Single changes in a nanobody against a ribosome hibernation promoting factor

A binding site built largely from β-strands offers a partner a shallow surface, and this one mixes acidic, basic and nonpolar side chains. Covering it means displacing water and compensating any polar groups that become buried. The target is a ribosome hibernation promoting factor from Planctomycetota, and the binder is a 124-residue nanobody. All structures and outcomes here are computed predictions, with no assay behind them.

Target sequence: MQVAITCRHGSIRPELREHITQKAEKLLRYLNTVSEIDVTLEFEGPRVDVEMLVEIDGFHTIVAHVEGEDASATFDKCLHKMEHQVHKYKEKHRDHKHQPSIKDMPTKMDDPIT

Starting nanobody: QVQLVESGGGLVQAGGSLRLSCAASRRSGTIAVMAWFRQAPGKEREFVAKIFESSRTTTYGDSVKGRFTISRDNAEYLVYLQMDSLKPEDTAVYYCAAADGGLVGISPPDADYWGQGTQVTVSS

Modelled complex:
């Protein structure tokens, strides 16, 4: 399980890099099916674009994307969106994984026998 | 309001190549991923390829892996689908799609925006 941080056309201070790393590692521990988190910060003059990718199972990715002017504030907004999406994913997929398949359900359990 | 416009469809012989393009609105700073889907007559819309905005991470459907390449222009929301070694089975309407964020998979409901489609016909 790994966190990767990429900066394009700019850089971030070590303190922000550590903050990003700590928050992303917390997400890895919260959603134990995650194999990788990628954070990309792209700088364009006075603006910064933050993208977070959370890889789940090779086909599904949770993505959050925010634009702003301050790298730390923009990351925090992106993280907030990602945390909401991860929570929503975990609730939805716990329910689906606990539901029996049609083959696992007794075919007469839901019949109107009396 | 995101508008997606496909181009580059047409008729090509089997074994040939074709390059599709998709352009999105320049003011759409919320698009996180762009993708291609296709639909043959009488079939369900099928995932072809996707590419993420910043990381450039790509994913391909099994039926096109190794023959098709998705790429994008760094300067704009402009996505390409290079289609090589085309087969008659690749005949379909090809749709550009995009999503703002959230859970992104390989299913049509995962897309927020759709283009009108461009026809690709591969003759034998």
């Amino acid at each position: 399980m790994q966190v990767a941080i990429t900066c394009r056309h700019g850089s971030i201070r070590p303190e922000l890099r550590e903050h990003i790393t700590q928050k992303a590692e917390k997400l890895l521990r919260y959603l134990n099916t995650v194999s990788e988190i990628d954070v990309t910060l792209e700088f364009e003059g006075p603006r910064v674009d933050v993208e977070m990718l959370v890889e789940i199972d090779g086909f599904h990715t949770i993505v959050a994307h925010v634009e702003g002017e301050d790298a730390s504030a923009t990351f925090d907004k992106c993280l907030h969106k990602m945390e909401h999406q991860v929570h929503k994913y975990k609730e939805k997929h716990r329910d689906h994984k606990h539901q029996p398949s049609i083959k696992d359900m007794p075919t007469k359990m839901d019949d109107p026998i009396t | 309001q995101v508008q997606l416009v496909e181009s580059g469809g047409g008729l090509v012989q089997a074994g040939g190549s074709l390059r599709l393009s998709c352009a999105a609105s320049r003011r759409s700073g919320t698009i996180a991923v762009m993708a291609w889907f296709r639909q043959a007559p009488g079939k369900e819309r099928e995932f072809v390829a996707k590419i993420f905005e910043s990381s450039r991470t790509t994913t391909y459907g099994d039926s096109v892996k190794g023959r098709f390449t998705i790429s994008r222009d760094n300067a704009e929301y402009l996505v390409y689908l290079q289609m090589d070694s085309l087969k008659p089975e690749d005949t379909a309407v090809y749709y550009c799609a995009a999503a703002d964020g959230g859970l992104v998979g390989i299913s049509p409901p995962d897309a927020d925006y759709w283009g009108q489609g461009t026809q690709v016909t591969v003759s034998s």

Numbering is sequential along each chain and follows no antibody scheme. The starting nanobody, which has no reliably predicted position on the target, is the first running best.

As far as predicted binding goes, Phe52Glu in CDR2 is detrimental. It trades an aromatic ring for a carboxylate, but neither design settles into a dependable pose, so contacts cannot explain the result. Phe52 stays.

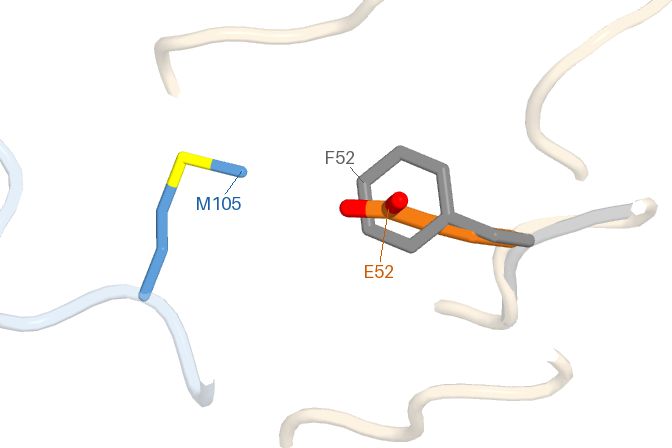
Phe52Glu near target Met105, with the old binder laid onto the new pose, the old side chain gray, the new one orange and target residues blue. Dashes in these pictures mark polar contacts in a single prediction; the text counts only contacts that most of the models share.

The next mutant carries Glu53Ile in CDR2, and the computed verdict is strongly stabilizing for binding. The nanobody now takes a defined pose, in which Ile53 only grazes target Glu51 and His65. Such light contact suggests that the gain may owe more to removing a negative charge near target Glu51 than to new packing. This mutant becomes the running best.

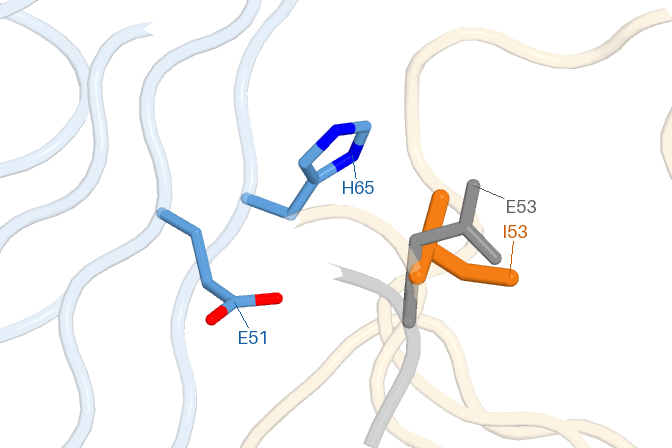
Glu53Ile with target Glu51 and His65.

Gly102Lys in CDR3 leaves the modelled hold on the target far looser than that of the running best. Gly102 makes a backbone-to-backbone hydrogen bond with target Val63, a strand residue, and with lysine the pose becomes uncertain. Main chains this close together may leave no room for a side chain.

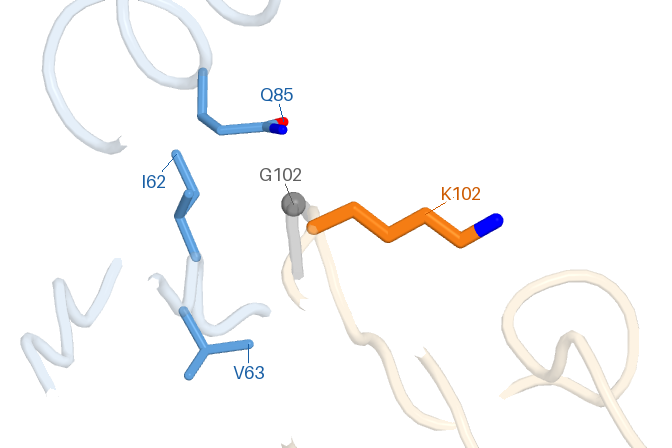
Gly102Lys with target Ile62, Val63 and Gln85.

In the Leu103Asp mutant, the predicted interaction is greatly weakened. This CDR3 leucine rests against target Ile62, on a strand, and Tyr89, on a helix, whereas the aspartate mutant cannot be placed reliably. A short, charged side chain is probably a poor match for that hydrophobic patch and costly to strip of water.

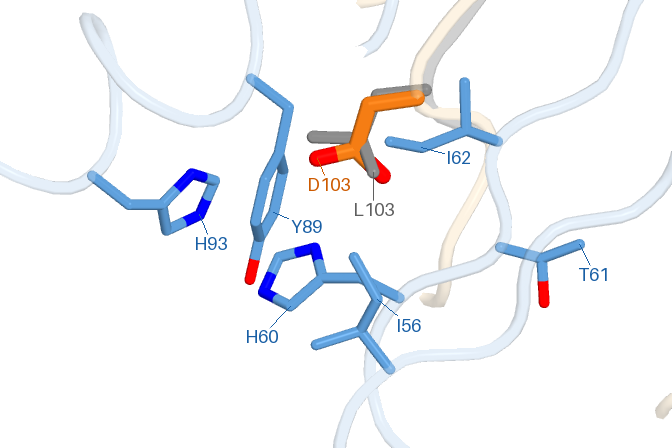
Leu103Asp with target Ile56, Ile62, Tyr89 and His93.

Phe52Leu is expected to leave the nanobody binding much less tightly. In the running best, Phe52 lies across target Leu53, Thr61 and Val63, and with leucine no clear pose emerges. Hydrophobic character alone seems insufficient here, and the breadth of a flat ring may be needed to cover this part of the sheet.

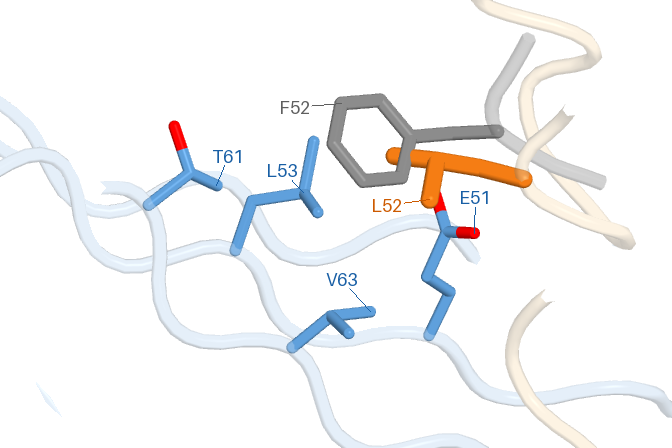
Phe52Leu with target Glu51, Leu53, Thr61 and Val63.

The Gly102Ser mutant shows sharply reduced binding in the model. The pose that paired the glycine backbone with target Val63 is no longer dependable. Serine is small and uncharged, so the trouble with lysine probably goes beyond its length or charge.

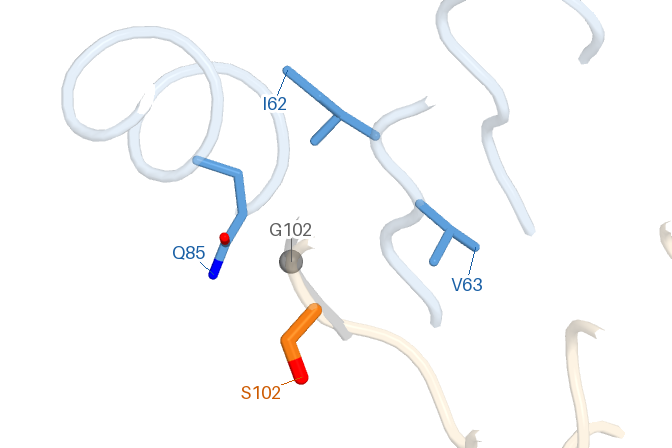
Gly102Ser with target Ile62, Val63 and Gln85.

For predicted binding, Ser54Lys in CDR2 is highly detrimental. Ser54 sits against target Thr40 and Glu51, with a backbone hydrogen bond to Glu51 and another hydrogen bond to target His65. The lysine mutant has no settled pose. Nearby acidic groups might seem to invite a positive charge, but the long side chain probably does not fit.

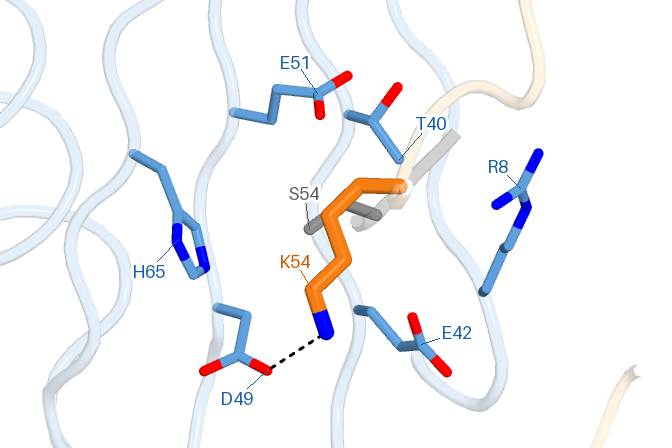
Ser54Lys with target Thr40, Glu42, Asp49, Glu51 and His65.

For Ser54Asn, the computed verdict is destabilizing for binding. Asn54 keeps the contacts with target Glu51 and adds a backbone hydrogen bond to target Arg8, but gives up those with Thr40 and His65. Binder Arg56 also loses its salt bridge to target Glu42, though it escapes the like charge of target Arg8. The larger polar group may be shifting the loop.

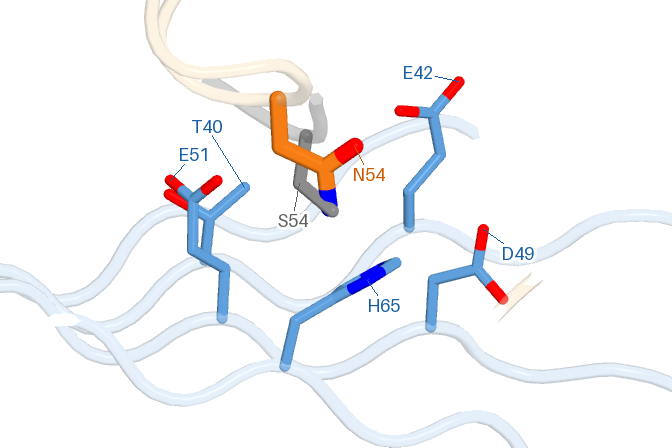
Ser54Asn with target Thr40, Glu42, Glu51 and His65.

Gly105Glu in CDR3 leaves the predicted grip on the target much looser. Gly105 only brushes target Phe59 and His60, yet glutamate leaves the nanobody without a reliable placement. Those faint contacts do not explain so large a loss, although the loop may need glycine's flexibility or tolerate charge poorly.

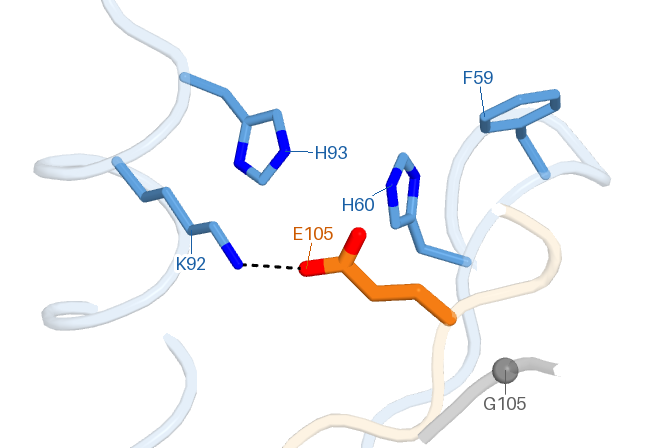
Gly105Glu with target Phe59, His60, Lys92 and His93.

In the Gly102Asn mutant, the modelled interaction is severely weakened. Once more, the arrangement with a backbone bond to target Val63 gives way to an uncertain pose. Asparagine can adopt some of the backbone angles typical of glycine, so its failure alongside lysine and serine supports the idea that space is limiting.

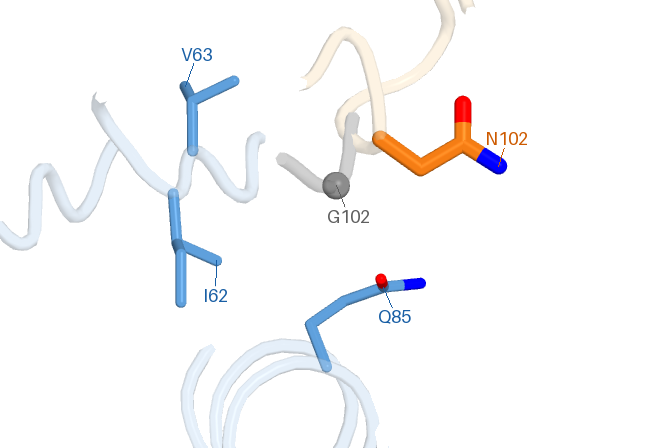
Gly102Asn, laid onto the earlier design's pose, with target Ile62, Val63 and Gln85.

Ser54Val is predicted to leave the nanobody binding far more tightly. Valine gives up serine's hydrogen bond to target His65 but packs against that residue and Asp49, as well as Thr40 and Glu51. The backbone hydrogen bond to target Glu51 remains, one to target Arg8 appears, and binder Gly102 gains one to target Gln85. A compact, branched side chain seems to fill space that serine leaves open and that asparagine and lysine fit poorly. This mutant, which also carries Ile53, becomes the running best.

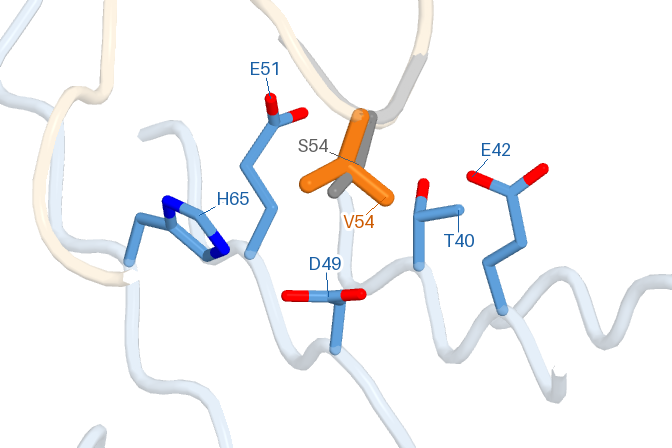
Ser54Val with target Thr40, Asp49, Glu51 and His65.

The Phe52Tyr mutant shows reduced computed binding. Tyrosine meets target Leu53, Thr61 and Val63 as phenylalanine does, but binder Leu103 loses its packing against target Ile62, and binder Val104 its packing against Thr61. The added hydroxyl may nudge CDR3 out of place even while the ring keeps its partners.

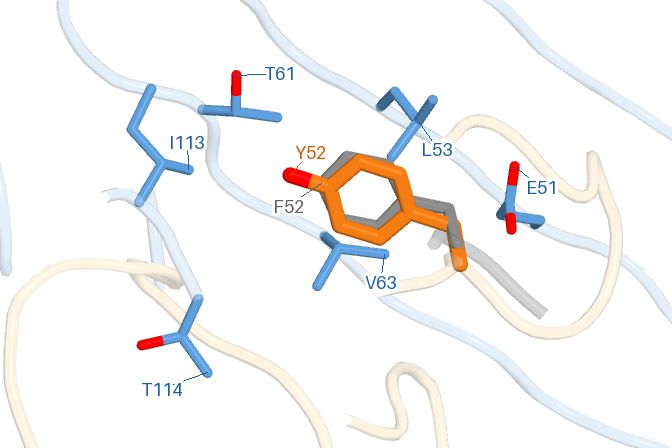
Phe52Tyr with target Leu53, Thr61 and Val63.

As far as modelled binding goes, Lys50Gly in CDR2 is detrimental. Neither residue makes lasting contact with the target. Even so, packing is lost between binder Leu103 and target Ile62, and between binder Val104 and target Thr61 and Val63. Lys50 may support CDR3 from within the nanobody.

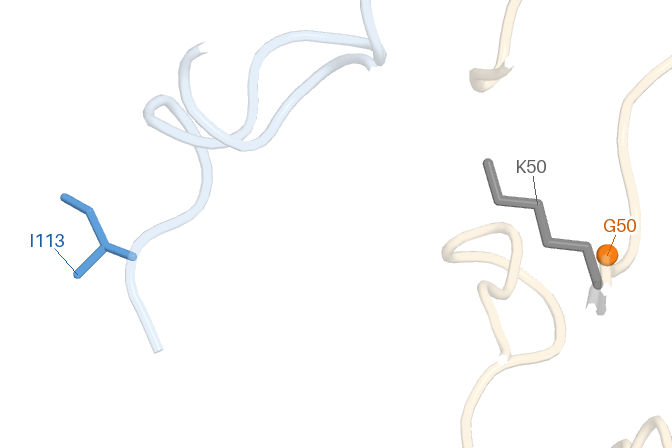
Lys50Gly with target Ile113.

For Ala111Phe in CDR3, the computed verdict is stabilizing for binding. Neither side chain touches the target consistently. Elsewhere, binder framework residue Arg72 gains a salt bridge to target Glu42, while binder Val104 loses its packing against target Thr61 and Val63. An indirect adjustment of the pose is plausible, but these mixed contacts do not fully explain the gain. The change joins Ile53 and Val54 in the running best.

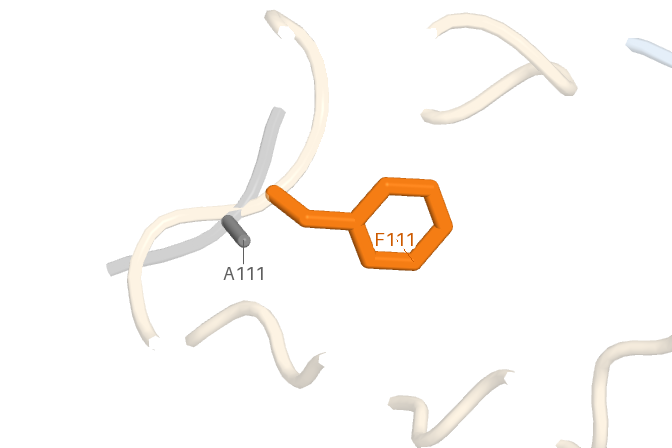
Ala111Phe, with no target residue close enough to be drawn.

Ile106Phe in CDR3 leaves the predicted hold about as it was. Isoleucine just reaches Phe59, in a target loop, and phenylalanine packs against it more fully. Extra contact with this loop apparently adds little, and Ile106 stays.

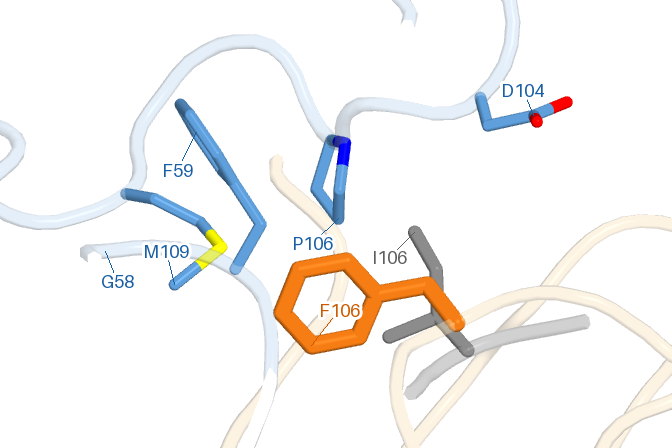
Ile106Phe with target Gly58, Phe59, Pro106 and Met109.

In the Ser55His mutant, the modelled interaction is weakened. This CDR2 serine hydrogen-bonds to target Glu51 through both backbone and side chain. Histidine keeps the backbone bond, adds one to target Arg8 and leans on target Leu53, but the side-chain bond is gone. Binder Val54 also parts from target Asp49, and binder Arg72 from target Glu42. The small hydroxyl probably suits the carboxylate better than a bulky ring does, and Ser55 stays.

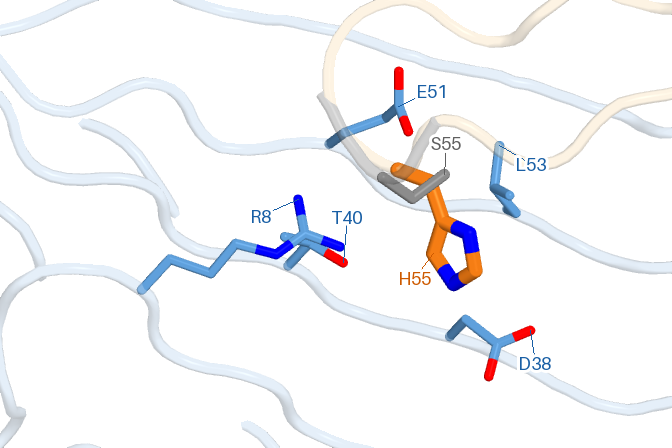
Ser55His with target Arg8, Glu51 and Leu53.

The best design overall carries Glu53Ile, Ser54Val and Ala111Phe, and is predicted to bind far better than the starting nanobody.

Final sequence: QVQLVESGGGLVQAGGSLRLSCAASRRSGTIAVMAWFRQAPGKEREFVAKIFIVSRTTTYGDSVKGRFTISRDNAEYLVYLQMDSLKPEDTAVYYCAAADGGLVGISPPDFDYWGQGTQVTVSS

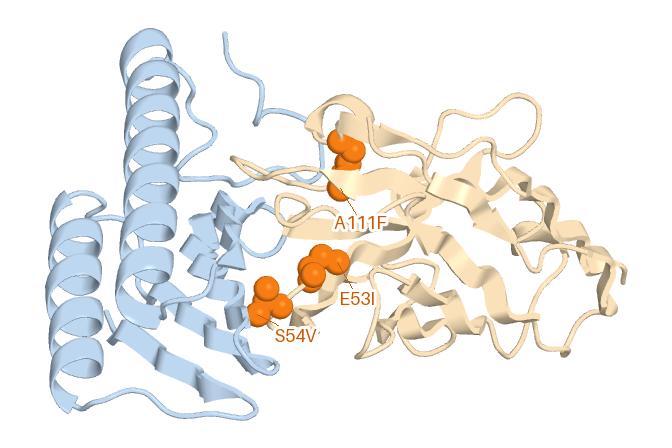
The whole final complex, with the target pale blue, the binder pale orange and the side chains that differ from the start as orange spheres.

The predictions favor a binder that meets this target's strands with its backbone and covers the adjoining nonpolar surface. In CDR3, Gly102 and Val104 pair with the main chain of target Val63 and Thr61, while hydrophobic Leu103 rests on target Tyr89. In CDR2, the preferred residues are phenylalanine at 52, uncharged isoleucine at 53, compact valine at 54 and serine at 55 to bond with target Glu51. Lys50 and Phe111 are favored too, apparently for indirect reasons.

Around this core, binder Arg27 forms salt bridges with target Asp49 and Glu67, and binder Arg56 and Arg72 with target Glu42. Binder Gly29 and Ile31 make backbone hydrogen bonds to target His65, and binder Ala32 touches target Val63. None of these positions is varied here, so their individual worth is unknown.

The predictions disfavor acidic residues at binder positions 52, 53, 103 and 105, replacing glycine at 102, larger side chains such as lysine or asparagine at 54 and histidine at 55, and even close substitutes for Phe52.